# Sequence variants of a minibinder against a Rhodobacterales arginine transporter

The target was an arginine transporter from Rhodobacterales, possibly a single domain of it.

Target sequence: MNKFPLAAGLAATLLCIPLAAEAGPINRACMDSGRRGASSALCSCLDRVSKDTLTRSDRRKAARFFADPQKAQDMRQSDRPKDEAFWKRYQHFTDKAADMCG

Starting binder sequence: MSEEARRLIEKLKESRDDKEKQIEALSELYDYFRERGKFAEFIKIVLDIFPDGSEIADPVKEVSQKYGESVYILFELRADL

Computed backbone of the complex, before any changes:
């Protein structure tokens, strides 16, 4: 009579993908800003809204505004056509963020 | 725009130069738009009355301490502060 070997079945579920994606540029800038009220939840919400409202290049520009609001004021006042177009997209982003994350 | 919203907007306009009245008017106006999911409209109305957002920032910050600090960050973003 053969001995009973113990076979440990290693069934790894491959469907448990962590929800922790690398933080986007708006999330990182928001979290690093030192502003009171900047939470992981708020900063994640801002980042999600930015993906729906801004281009990748726009999001890199907008990220710099968290640490340096003067850059936003300079952009608003610029007469360059590309900057005016960016500013309209950026204002749409901040409006959406206020409604969705507020 | 509802008649109540217009009344609250006029209350905020009449509060110019009185910080305690500004806080009261802002709190009522915030409650009105928050209940309706229109926080962007609240910010736009405040900045229409106070185009230099720094002029009203301290009253907005005080209101935000009552309702959550995210209120002030979203105001800052829209006001370029």
């Amino acid at each position: 009579m053969n001995k009973f070997p113990l076979a440990a079945g290693l069934a790894a579920t491959l469907l448990c993908i962590p929800l922790a994606a690398e933080a986007g540029p708006i999330n990182r800038a928001c979290m690093d800003s030192g502003r009171r009220g900047a939470s992981s939840a708020l900063c994640s919400c801002l980042d999600r809204v930015s993906k729906d409202t801004l281009t990748r290049s726009d999001r890199r520009k907008a990220a710099r505004f968290f640490a340096d609001p003067q850059k936003a004021q300079d952009m608003r006042q610029s007469d360059r056509p590309k900057d005016e177009a960016f500013w309209k997209r950026y204002q749409h982003f901040t409006d959406k963020a206020a409604d969705m994350c507020g | 725009m509802s008649e109540e919203a217009r009344r609250l907007i006029e209350k905020l306009k009449e509060s110019r130069d009185d910080k305690e009245k500004q806080i009261e008017a802002l709190s009522e106006l915030y409650d009105y738009f928050r209940e309706r999911g229109k926080f962007a409209e609240f910010i736009k109305i405040v900045l229409d009355i106070f185009p230099d957002g720094s002029e009203i920032a301290d009253p907005v910050k005080e209101v935000s301490q009552k309702y959550g600090e995210s209120v002030y960050i979203l105001f800052e973003l829209r006001a370029d502060l």

All structures and outcomes here were predicted rather than measured, and real binding may differ.

## 1. K44D

Binder Lys44, in helix 3, formed a salt bridge with target Asp95. Versus the starting design, K44D was predicted to bind far worse. No reliable bound arrangement emerged, plausibly because the two aspartates repelled each other. The starting design remained the current lead.

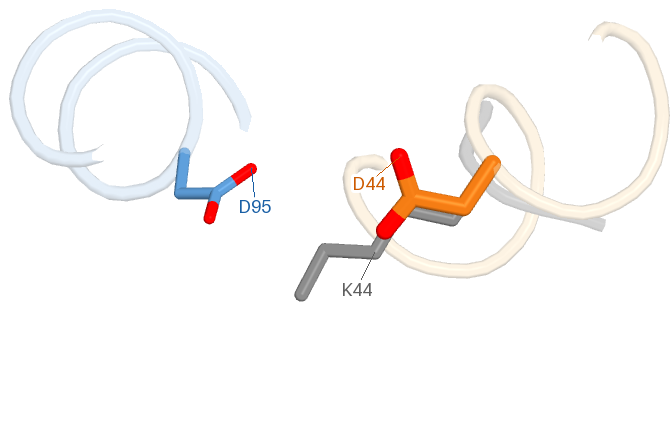
K44D beside target Asp95, with the old side chain gray, the new one orange and the target blue. Throughout, dashed lines are the polar contacts of just the one model drawn; the description keeps to bonds found in a majority of the models.

## 2. L74I

Binder Leu74, in helix 5, rested against target Ala97 and Ala98. L74I was roughly binding-neutral in the model and was not kept. Isoleucine touched target Ala98 and Cys101, apparently exchanging one nonpolar contact for another.

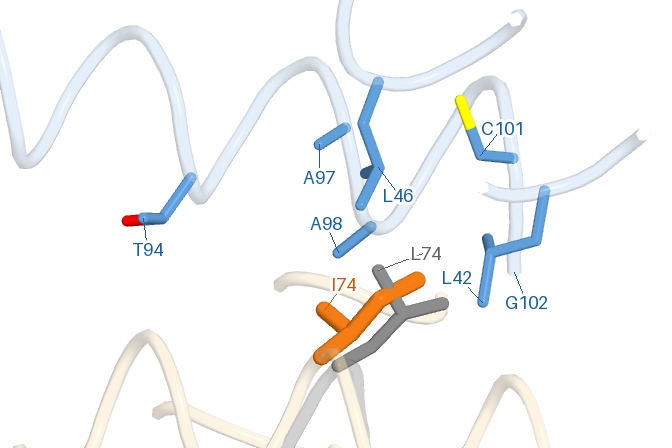
L74I near target Ala97, Ala98 and Cys101.

## 3. L74I+R78L

This variant combined L74I with replacement of binder Arg78, a helix 5 residue salt-bridged to target Asp95. The pair impaired predicted binding and was dropped. The binder could not be placed with confidence. Since L74I alone was neutral, losing the arginine's charge pairing was the likelier cause.

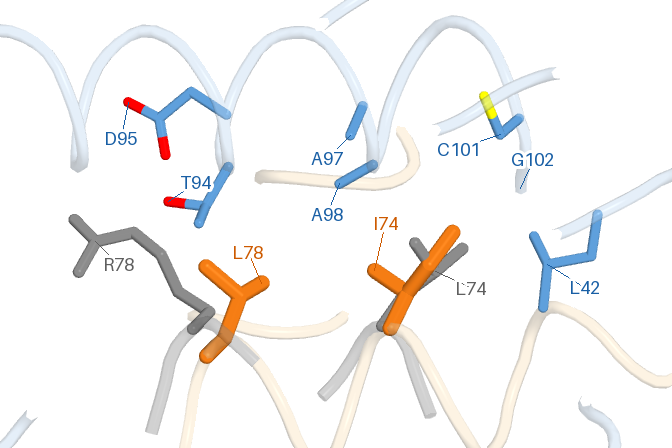
L74I+R78L near target Asp95, Ala97 and Ala98.

## 4. L77N

Binder Leu77, in helix 5, lay against target Leu46 and Phe66. Introducing N at this position lowered predicted binding, so leucine stayed. The modelled complex was uncertain, but a polar amide probably suited these hydrophobic neighbors poorly.

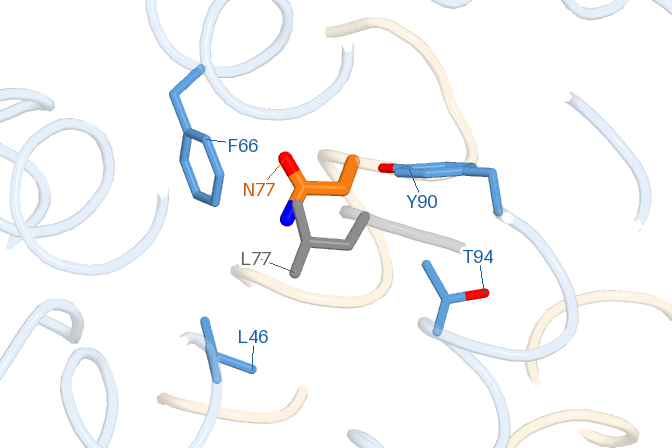
L77N with target Leu46, Phe66, Tyr90 and Thr94.

## 5. G37K+K44R

Binder Gly37, in a loop, grazed target Asp99, while binder Lys44 paired with target Asp95. With G37K+K44R, computed binding was about level with the current lead, which was retained. The new lysine still only grazed Asp99, and the arginine made no lasting contact. The bridge from position 44 therefore seemed dispensable, supporting repulsion as the explanation for K44D.

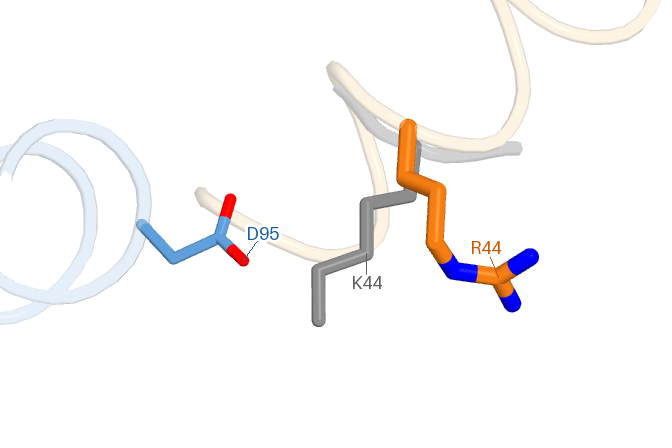
K44R with target Asp95.

## 6. F39L

Binder Phe39, in helix 3, contacted target Ala98 and made a backbone hydrogen bond to target Asp99. The F39L variant was predicted to bind far tighter and became the current lead. Leucine kept both interactions and also reached target Gly102, while binder Arg78 settled against target Gln91. The smaller aliphatic side chain may have fitted the end of the target helix better than a ring.

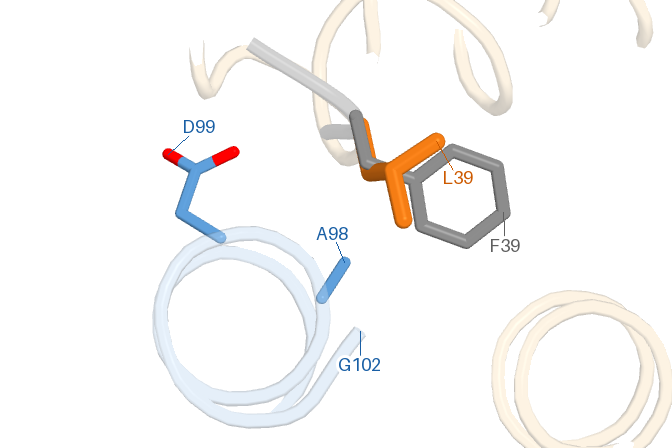
F39L with target Ala98, Asp99 and Gly102.

## 7. L81D

The binder's last residue, Leu81, made a backbone hydrogen bond to target Arg35. Versus the current lead, L81D was predicted to bind worse and was set aside. The aspartate instead formed a salt bridge with target Arg76, and binder Asp80 lost its contacts with target Gln73 and Trp87 while gaining one with Pro69. The new charge may have pulled the tail out of a better arrangement.

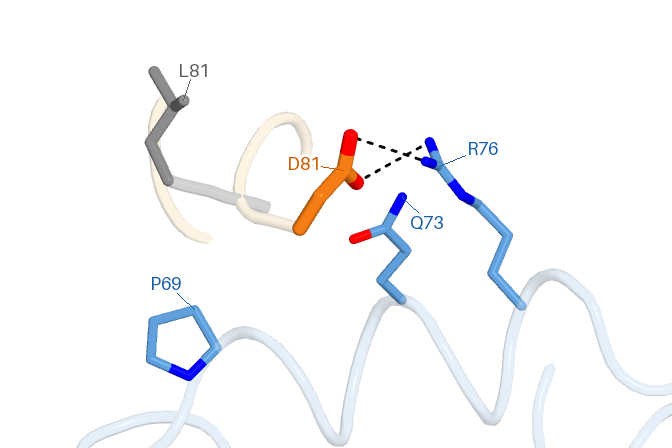
L81D with target Pro69, Gln73 and Arg76, the old binder overlaid on the new pose.

## 8. Q65E+L74W

Binder Gln65, in helix 4, touched target Arg36, and binder Leu74 touched target Ala97 and Ala98. Q65E+L74W was a predicted gain for binding and became the current lead.

Tryptophan kept the alanine contacts and extended to target Leu42, Leu46, Cys101 and Gly102, whereas the glutamate had no stable partner. Backbone hydrogen bonds to target Tyr90 and Arg76 appeared, and binder Lys44 lost its salt bridge. Broader hydrophobic coverage may have helped, but neither substitution was tested alone.

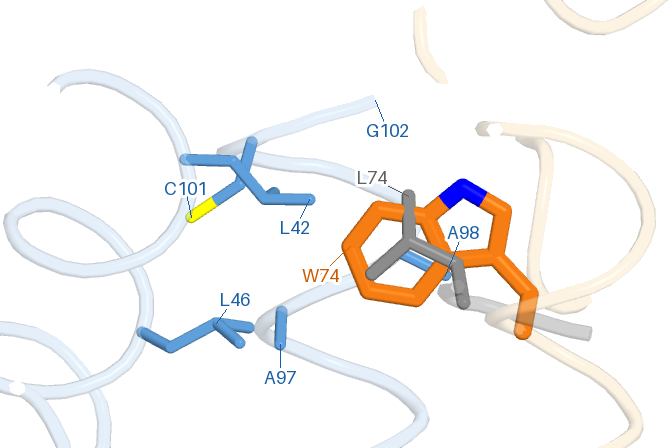
L74W among target Leu42, Leu46, Ala97, Ala98, Cys101 and Gly102.

## 9. E76A+D80G

Binder Glu76, in helix 5, and Asp80, in the tail, formed salt bridges with target Arg35 and Arg76, respectively. E76A+D80G greatly impaired predicted binding and was rejected. Alanine only brushed Arg35, and glycine made a backbone hydrogen bond to target Gln73. Removing both charge pairs was the probable cause, perhaps compounded by glycine's flexibility, though their shares could not be separated.

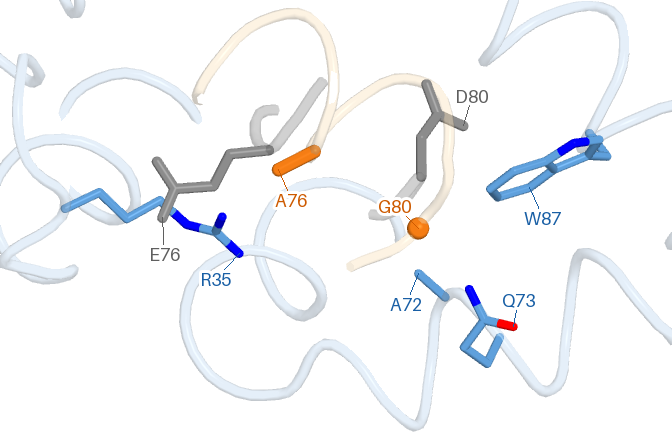
E76A+D80G with target Arg35, Ala72, Gln73 and Trp87, the old binder overlaid on the new pose.

## 10. K38S+L77I

Binder Lys38, in a loop, lightly touched target Asp99. Binder Leu77 contacted target Phe66 and made a backbone hydrogen bond to target Tyr90. Introducing K38S+L77I lowered modelled binding, and neither substitution was kept. Those contacts survived, and isoleucine added target Thr94, so the contacts did not explain the decline.

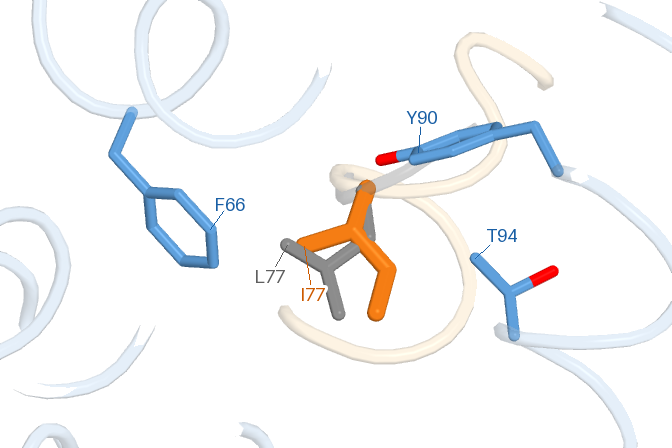
L77I with target Phe66, Tyr90 and Thr94.

## 11. G37S+E69F

Of these two binder loop residues, Gly37 skimmed target Asp99 and Glu69 had no persistent contact in the current lead. With G37S+E69F, predicted binding went down, and the pair was discarded. Contacts were essentially unchanged and offered no explanation.

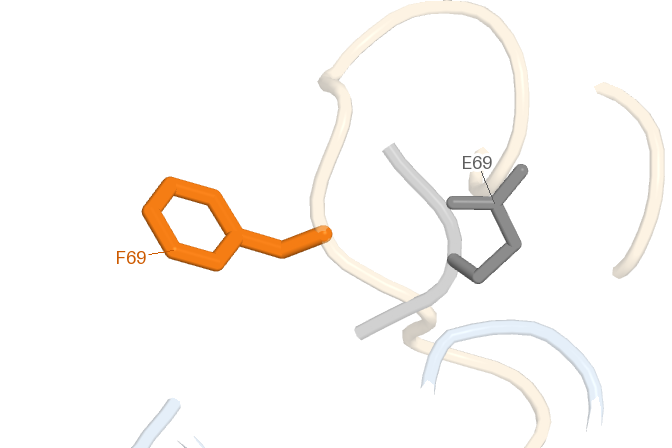
E69F, the old binder overlaid on the new pose, with no target residue near enough to draw.

## 12. E69R+W74L

Binder Glu69 lacked a stable partner, while binder Trp74 spanned the target patch around Leu42, Leu46 and Ala98. The E69R+W74L variant and the current lead were predicted to bind about the same, so the lead stood. Leucine reached only target Ala97 and Ala98, but arginine hydrogen-bonded to the backbone of target Gly102 and binder Lys44 regained its salt bridge. Gains and losses may have cancelled.

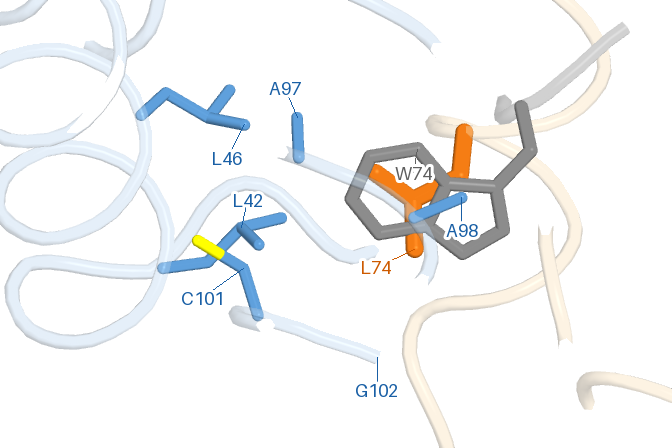
W74L, from E69R+W74L, near target Leu42, Leu46, Ala97 and Ala98.

## 13. E69F+W74F

Phenylalanine replaced both the binder's unengaged Glu69 and its broadly packed Trp74. Versus the current lead, E69F+W74F was expected to bind worse and was not adopted. Binder Phe74 reached the same target residues as tryptophan, and binder Phe69 just grazed target Arg36 and Gly37. Both variants containing E69F fared worse, suggesting a cost for a poorly buried ring, although it was never tested alone.

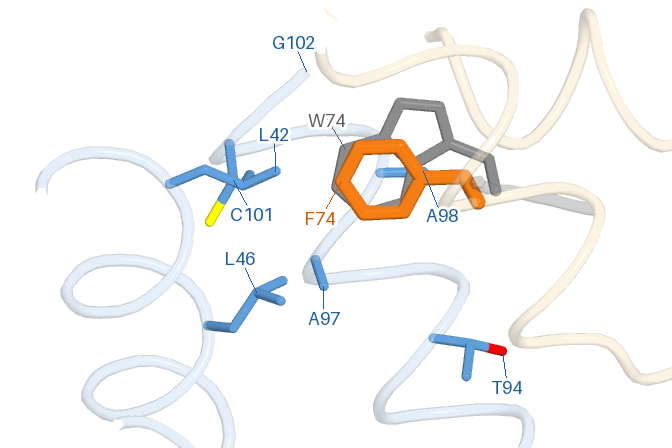
W74F near target Leu42, Leu46, Ala97, Ala98 and Cys101.

## 14. E69S+W74L

The same binder positions changed again: Glu69, without a steady contact, and Trp74, on the hydrophobic patch. E69S+W74L was a computed gain for binding and became the current lead.

Serine made no lasting target contact, and leucine covered only target Ala97 and Ala98. Binder Lys44, Ser70 and Ile73 regained contacts with target Asp95, Leu42 and Ala38, respectively. Comparison with variant 12 favored serine over arginine at position 69, perhaps through an effect on the loop. Tryptophan's wider footprint was evidently not essential.

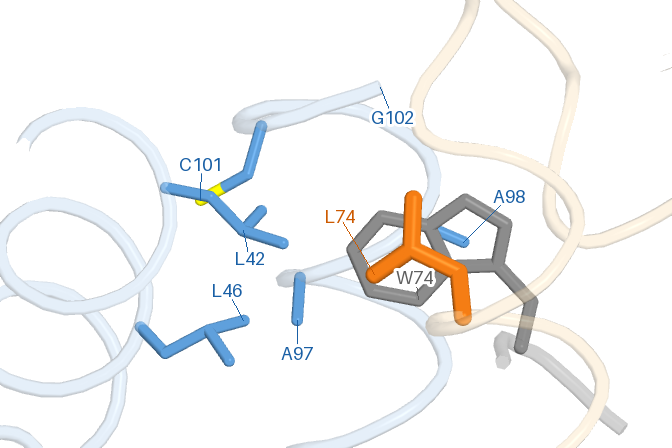
W74L, from E69S+W74L, near target Leu42, Leu46, Ala97 and Ala98.

## 15. K38R+L77F

Binder Lys38 brushed target Asp99, and binder Leu77 sat against target Phe66. K38R+L77F severely impaired predicted binding and was dropped. Arginine remained peripheral, while phenylalanine touched target Leu46 as well as Phe66. The contacts did not account for so large a loss, although the ring may have been too bulky.

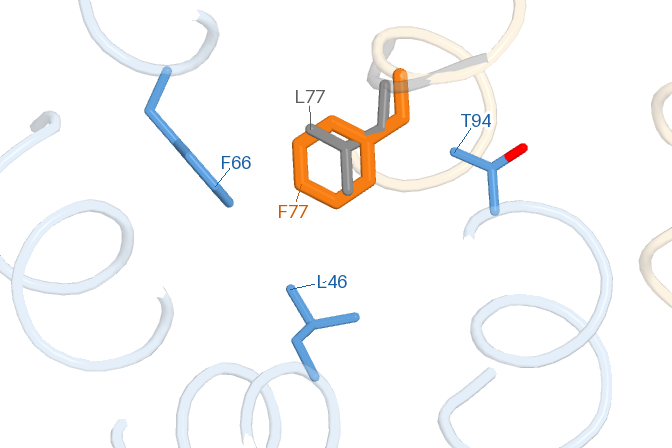
L77F with target Leu46, Phe66 and Thr94.

## 16. I43Y

Binder Ile43, in helix 3, made marginal contact with target Ala98. Introducing I43Y sharply lowered predicted binding, so isoleucine stayed. Tyrosine pressed against Ala98, binder Ser69 engaged target Gly37, and binder Arg78 lost its packing against target Gln91. The larger side chain may have shifted the binder unfavorably despite adding contact.

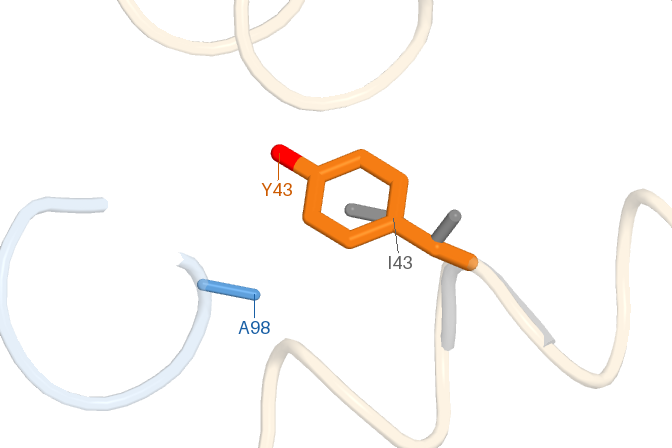
I43Y with target Ala98.

## The best design and what the target favors

The best design was variant 14, which carried F39L+Q65E+E69S relative to the start and was predicted to bind far better, with a confidently modelled interface.

Final binder sequence: MSEEARRLIEKLKESRDDKEKQIEALSELYDYFRERGKLAEFIKIVLDIFPDGSEIADPVKEVSEKYGSSVYILFELRADL

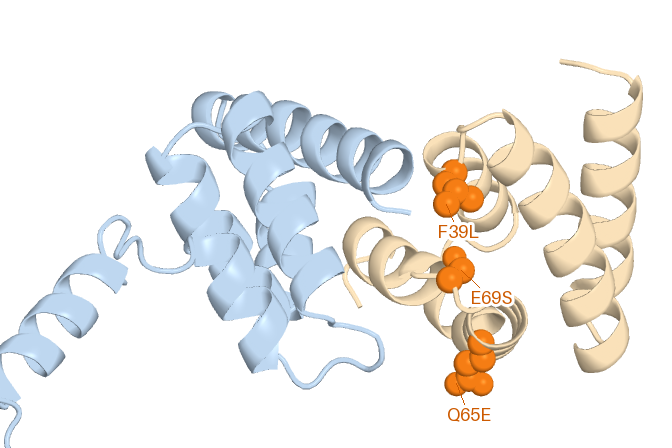
The final complex, with the target pale blue, the binder pale orange and side chains differing from the start as orange spheres.

The predictions favored moderately sized hydrophobic side chains: binder Leu39 against target Ala98 and Gly102, Leu74 against target Ala97 and Ala98, and Leu77 against target Phe66. Binder Ile73, never varied, covered target Leu42. Position 74 also accommodated tryptophan, whereas every variant replacing Leu77 fared worse.

Around this core, the predictions favored complementary charges, with binder Glu76 and Asp80 facing target Arg35 and Arg76, and binder Arg78 and, less critically, Lys44 facing target Asp95. Binder residues 39 and 40 added backbone hydrogen bonds to target Asp99, and a small polar serine suited binder position 69.

The predictions disfavored aspartate at binder positions 44 and 81, asparagine at 77, and the aromatic residues tried at 39 and 43. Paired substitutions also cast doubt on phenylalanine at 69 and 77. Added contact alone did not reliably improve predicted binding.